# A nanobody against D-ribose pyranase

The target was D-ribose pyranase from Oscillospiraceae, or possibly one domain of it.

Target sequence: MLETGLINRPMSDLLVSLGHTDCIAIADAGLPLPVGVPVVDVSLKVNMPTMTDVLEEVLQYFLCERYLLAAELERANPSIYRQTTDLLQKSLGAPEREIINHEDLKRKLSSCKGIIRTGDFHAYSNVLLYAGSSSRFTRECT

Starting nanobody, numbered sequentially along the chain: QVQLQESGGGLVQPGGSLRLSCAASGTGYMMIAMGWYRQAPGKERELVASIGNLGKIKYAESVEGRFTISRDNVKNTLYLQMNSLKPEDTAMYYCRDLLRGSWGQGTQVTVSS

Predicted starting complex, target first:
Amino acid sequence: MLETGLINRPMSDLLVSLGHTDCIAIADAGLPLPVGVPVVDVSLKVNMPTMTDVLEEVLQYFLCERYLLAAELERANPSIYRQTTDLLQKSLGAPEREIINHEDLKRKLSSCKGIIRTGDFHAYSNVLLYAGSSSRFTRECT
Amino acid sequence: QVQLQESGGGLVQPGGSLRLSCAASGTGYMMIAMGWYRQAPGKERELVASIGNLGKIKYAESVEGRFTISRDNVKNTLYLQMNSLKPEDTAMYYCRDLLRGSWGQGTQVTVSS
């Protein structure tokens, strides 16, 4: 048995399904979730896993080109904000950061291909991730 | 549809070196989370080394310090530099996409005097 790689099957199926510019969200425990968007619930108990726990694992397998955070996150939980931006800054693809208010972030959830629900109880601990592509394979056309 | 193709295997003396390559093809595919595995006759396939997007690298204890995994994102190619080879490193070596579970066909490494 091979126990390396992303072992959560629904999460890996979600990531494999993504095309360029598709969006997923990693959501805290309290975020109201829209009807009709697939949810991969990985919560176990209070703060297990956190949003940043899940983000670190997802980023091993996922090329992100931009991401969205709520402005309220930095104000309410600056250490989580910094952990999140540090992880994404280390990521291949150098994703662009976008800050929006929390209400606008909630409105964008309905356009996500899937939402990963965590056990994170820190306020505003949500991130939207937009899938990048290897522009290297298509650059000869520009 | 990811297609993985290993190369660089062969016969080498103990203490010698080889560099394995794994080329990937497919529209829009980029190597992100990749691994090298090996399978000796009569044994189960085992992880040798892995590399992820955040630069996290893991090695099997038996090869640490002797093998180096690397990835060239421009060439979309995964490498395994194998130094100080021992007879027990003899195996079929495979590359794998750790998200998709796709395998290459394998390349044989034989270490013998």

Every structure and every verdict on binding here came from computation, and none from experiment.

## CDR3 and CDR2 at the target's helices

The first candidate carried L99I in CDR3 and came out behind the starting design, the initial reference, in the prediction. The binder's Leu99 had rested against a largely nonpolar patch formed by the target's Ser12, Leu15, Val16 and Tyr61. With isoleucine, the nanobody could not be placed reliably on the target. The two side chains are equal in size, but isoleucine branches next to the backbone, so shape probably mattered as well as hydrophobicity. Leu99 stayed.

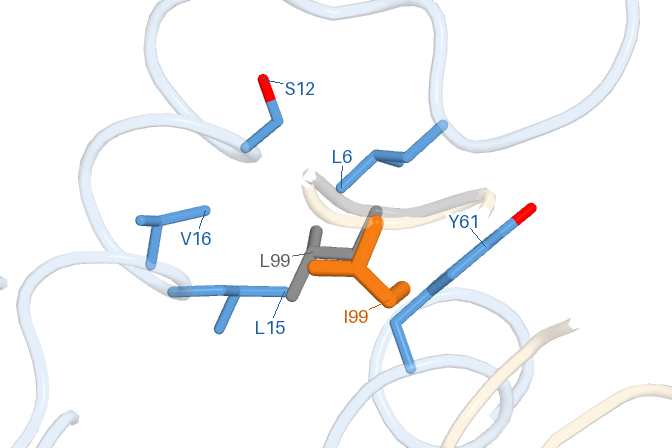
L99I laid onto the reference's pose, with the old side chain gray, the new one orange, and target residues Leu6, Ser12, Leu15, Val16 and Tyr61 blue. The close-ups each come from a single predicted structure, whose polar contacts are dashed; the text follows the consensus of the predictions, so the two can differ.

G52S, in CDR2, was predicted to be beneficial. Gly52 had only grazed the target's Gln60, whereas serine lay against that residue and formed a hydrogen bond with it, a natural pairing of a small hydroxyl with a polar neighbour. The binder's Asn53 also gained a backbone hydrogen bond with target Leu92, and its Arg100 reached target Val16. This candidate became the reference.

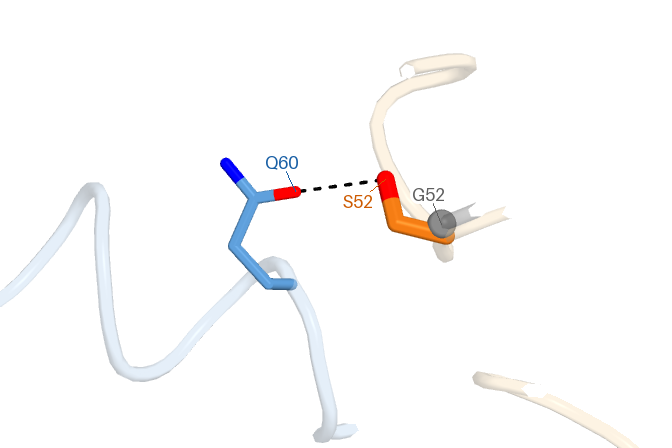
G52S beside the target's Gln60.

## CDR1 and the surface around target Tyr61

The CDR1 mutation G26W came out about level with the reference in the prediction. Neither glycine nor tryptophan made lasting contact with the target, so the large ring apparently had nothing to engage. It was not kept.

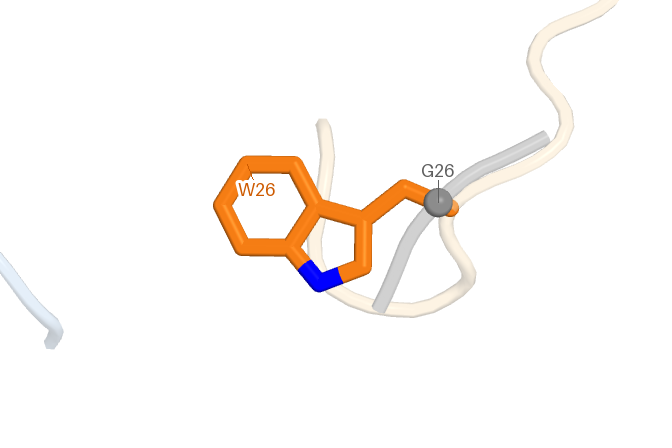
G26W, with no target residue near enough to be drawn.

With I32V, also in CDR1, the nanobody came out ahead in the prediction. Ile32 had touched the target's Tyr61 and Leu63; valine kept Tyr61 and met Phe62 in place of Leu63. Still nonpolar and branched but a carbon smaller, it may have settled more easily onto this hydrophobic stretch. I32V was carried forward with G52S.

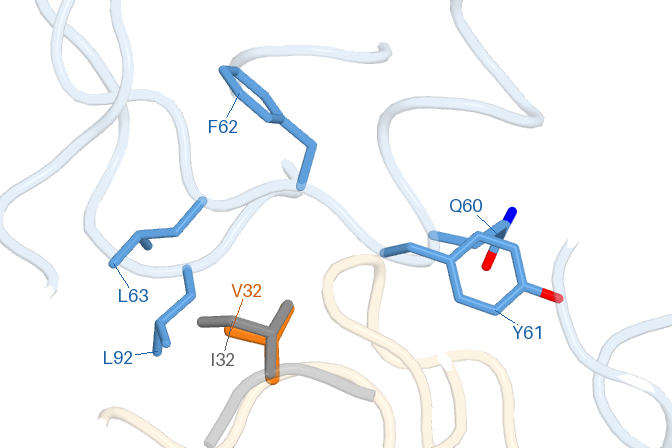
I32V among target residues Gln60, Tyr61, Phe62, Leu63 and Leu92.

In CDR3, L99R was predicted to be strongly deleterious. Leucine had covered the target's Ser12, Leu15, Val16 and Tyr61, but no dependable arrangement of the complex emerged with arginine. A long, charged side chain is costly to bury against nonpolar groups, which was the likely difficulty. The reference was unchanged.

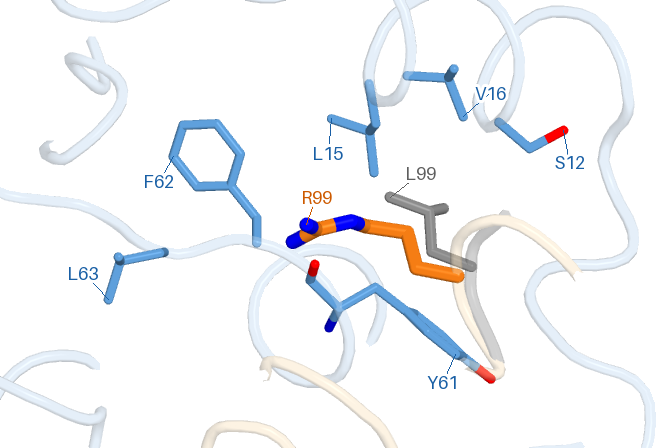
L99R superimposed on the reference's pose, near target residues Ser12, Leu15, Val16 and Tyr61 to Leu63.

## CDR2 between target Gln60 and Leu92

N53G put the next candidate far ahead in the prediction. Asn53 had hydrogen-bonded through its side chain to the backbone of the target's Leu59, Phe62 and Leu92, and had leaned on Gln60 and Ser91. Glycine gave all this up, keeping only the backbone-to-backbone bonds with Gln60 and Leu92. Nearby, the binder's Val32 gained target Leu63 and Leu92 and its Leu54 gained Glu56, although its Asn73 left Leu92. Removing the side chain plausibly relieved crowding or backbone strain and let the neighbours seat more closely, outweighing the lost hydrogen bonds. N53G joined the reference.

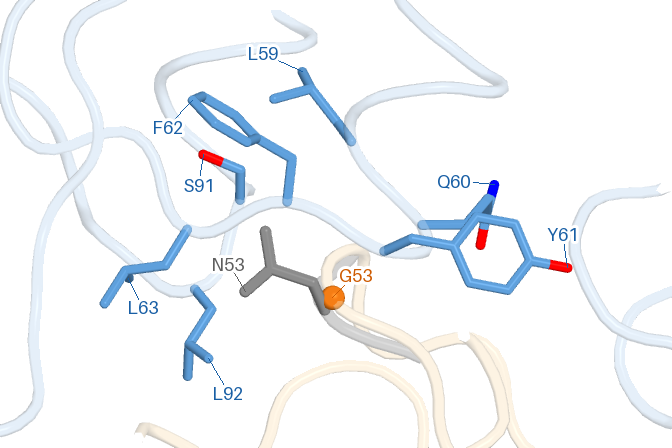
N53G with the target's Leu59 to Leu63, Ser91 and Leu92.

Next door, S52I fell far behind in the prediction. Ser52 had contacted the target's Leu2 and Gln60 and hydrogen-bonded to the latter; the isoleucine candidate yielded no trustworthy binding geometry. Taken with the earlier glycine, this suggested a site suited to a small hydrogen-bonding group, where isoleucine added bulk and removed the hydroxyl. Serine was retained.

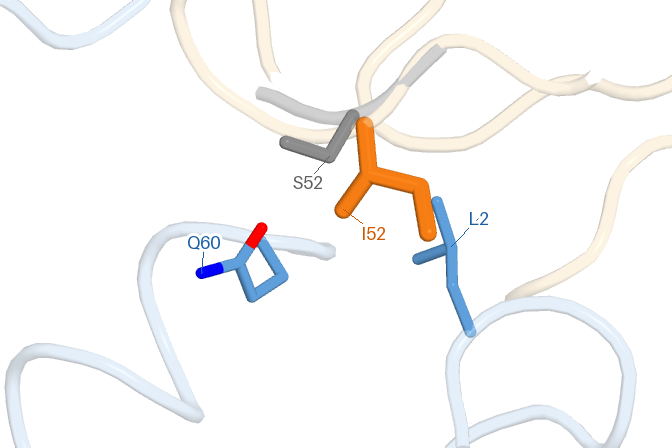
S52I laid onto the reference's pose beside target Leu2 and Gln60.

The prediction for L54S was also strongly deleterious. Leu54 had spanned the target's Glu56, Leu59, Gln60, Lys90 and Ser91, while serine offered only a hydrogen bond to Gln60. The binder's Gly28, Val32 and Ser52 lost interactions too. Even charged side chains such as glutamate and lysine have hydrocarbon stems that a leucine can cover, and the polar bond seemed a poor exchange for such packing. The mutation was dropped.

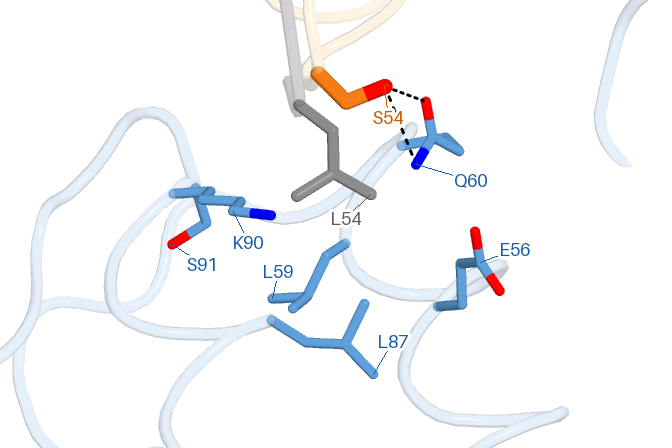
L54S amid target residues Glu56, Leu59, Gln60, Leu87, Lys90 and Ser91.

## The segment around target Ser134

G28F, in CDR1, was predicted to be neutral. Gly28 had used its backbone to hydrogen-bond with the target's Ser134. Phenylalanine preserved the bond between the backbones, lost the other to Ser134, and added contact with Ser133 and Ser135. Small polar serines probably offered an aromatic ring little, and Gly28 remained.

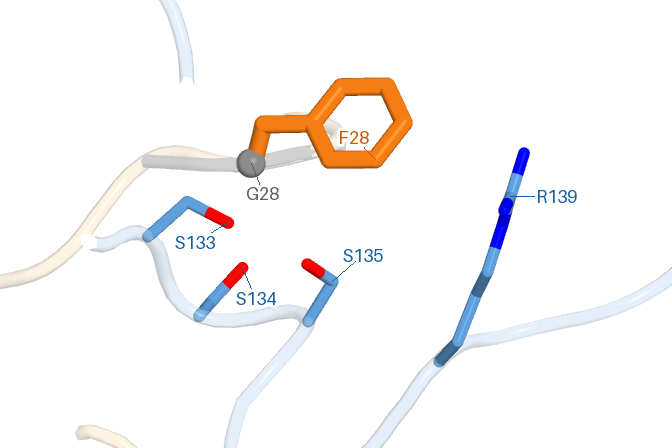
G28F alongside the target's Ser133, Ser134, Ser135 and Arg139.

## Side chains facing the helices

In CDR3, L99F came out far behind the reference in the prediction. Phenylalanine still touched the target's Ser12, Leu15, Val16 and Tyr61, but not Leu6, which leucine by now reached. The nanobody shifted: its Leu47 met target Leu2, while Gly28 lost its backbone-to-backbone bond with target Ser134, and Met30 and Val32 parted from target Phe137 and Phe62, respectively. The rigid ring apparently fitted only by displacing the rest of the interface, and leucine was kept.

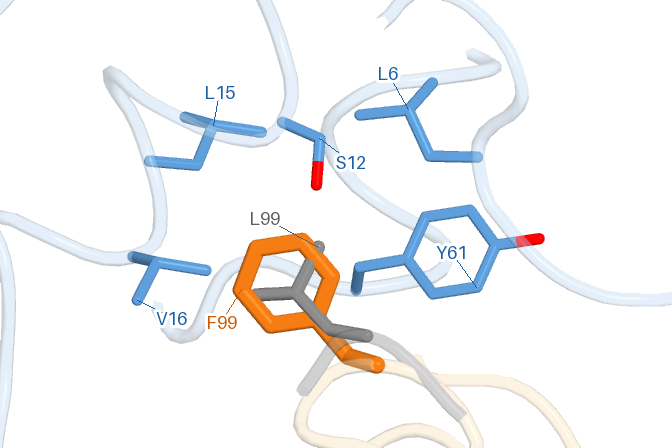
L99F against target residues Leu6, Ser12, Leu15, Val16 and Tyr61.

A large deleterious effect was predicted for L54Q in CDR2. Glutamine held on to the target's Leu59, Gln60 and Ser91 and hydrogen-bonded to the backbone of Leu87, but lost Glu56 and Lys90. The bond between the backbones of binder Gly28 and target Ser134 also disappeared. Since polar residues both short and long had fared poorly, leucine's nonpolar surface was probably what counted. Leu54 stayed.

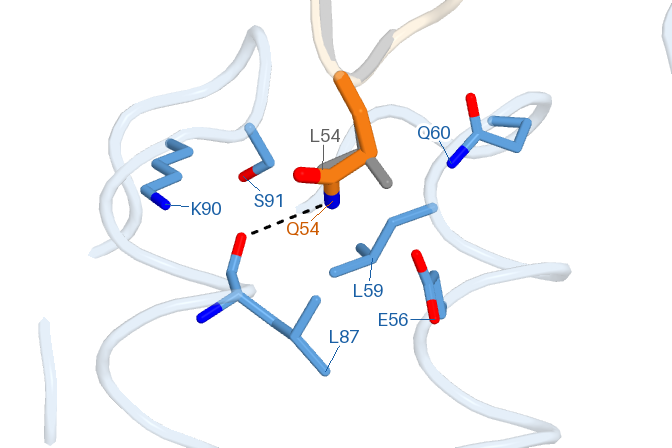
L54Q with the target's Glu56, Leu59, Gln60, Leu87, Lys90 and Ser91.

The candidate bearing A33I in CDR1 finished far behind in the prediction. Isoleucine touched the target's Tyr61 as alanine had, but the binder's framework Tyr37 lost its hydrogen bond to the backbone of target Glu3, and binder Ser52 and Leu98 came away from target Leu2. The extra bulk may have wedged the target's N-terminal segment away. Alanine was retained.

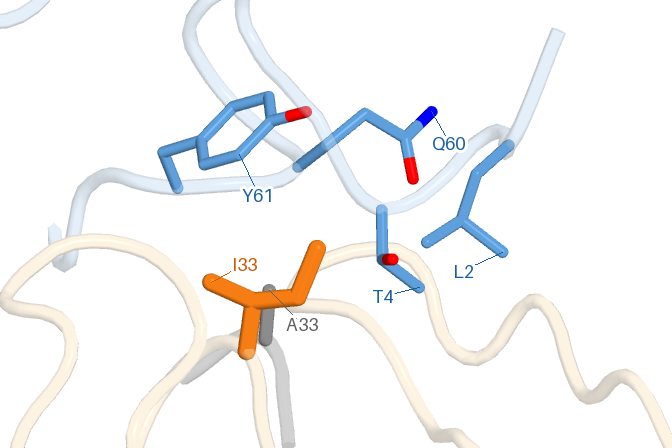
A33I near target residues Leu2, Thr4, Gln60 and Tyr61.

## Along the CDR1 and CDR2 loops

Y29S, in CDR1, was predicted to be deleterious. Tyrosine and serine alike only brushed the target's Ser134, so direct contacts did not explain the result. Elsewhere, the binder's Gly28 lost its backbone-to-backbone bond with Ser134, its Met30 and Asn73 left target Phe137, and Asn73 met target Leu92 instead. Tyrosine may have helped to shape the loop, and it stayed.

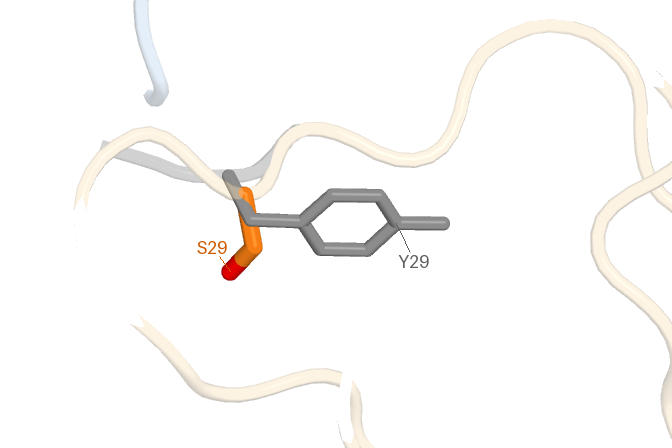
Y29S, with no target residue within drawing distance.

G53D left the nanobody far behind in the prediction. Gly53 had joined the CDR2 backbone to that of the target's Gln60 and Leu92; with aspartate, the modelled placement became uncertain. As with the original asparagine, a side chain probably obstructed this close approach, and a negative charge near backbone carbonyls could have added repulsion. The mutation was discarded.

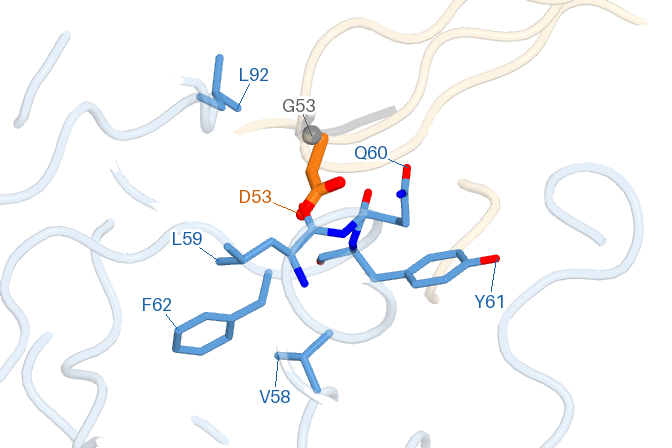
G53D overlaid on the reference's pose, with target residues Val58 to Phe62 and Leu92.

Back in CDR1, Y29F came out behind in the prediction and was not adopted. Like tyrosine, phenylalanine scarcely reached the target's Ser134. The binder's Asn73 again traded target Phe137 for Leu92, and its Leu99 lost target Leu6. The ring alone was thus no substitute for tyrosine, suggesting a role for the hydroxyl that the contacts did not reveal.

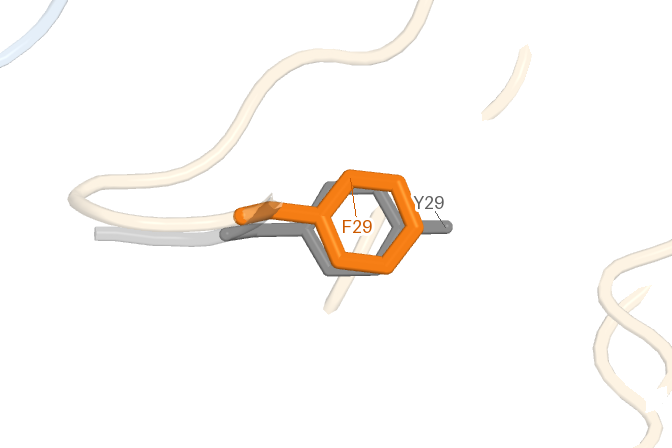
Y29F, shown without target residues because none lay close enough.

## The interface as a whole

The best design combined I32V/G52S/N53G. It came out far ahead of the starting nanobody in the prediction, and its interface was modelled with confidence.

Final sequence: QVQLQESGGGLVQPGGSLRLSCAASGTGYMMVAMGWYRQAPGKERELVASISGLGKIKYAESVEGRFTISRDNVKNTLYLQMNSLKPEDTAMYYCRDLLRGSWGQGTQVTVSS

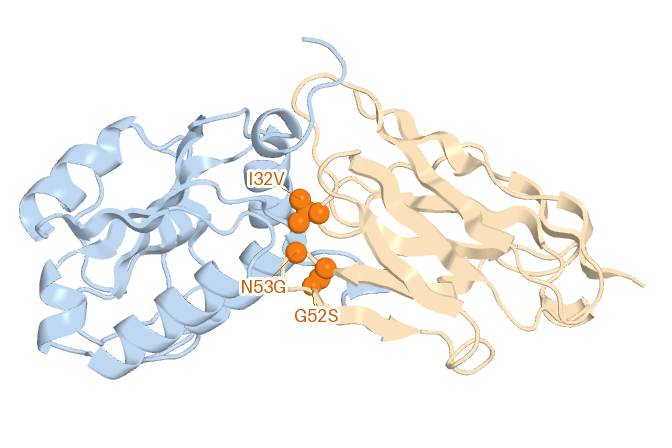
The final complex, with the target pale blue, the binder pale orange and the I32V/G52S/N53G positions as orange spheres.

The predictions favored a close fit by small binder residues around the target's Gln60 to Leu63 and Leu92: valine at 32 and alanine at 33 for compact nonpolar contact, serine at 52 for a hydrogen bond to Gln60, and glycine at 53 for backbone pairing. They also favored leucine at binder position 54, across the target surface around Leu59 and Lys90, and at 99, on the patch around Leu15, Val16 and Tyr61. The binder's Tyr29 was preferred despite its marginal contact. Its Met30 and Tyr37 also met the target, but were never varied.

The changes to avoid, by the same predictions, were added bulk at 33, 52 or 53, polar replacements at 54 even when they formed hydrogen bonds, and charge, a ring or altered branching at 99. Aromatic side chains at 26 and 28 brought no predicted gain.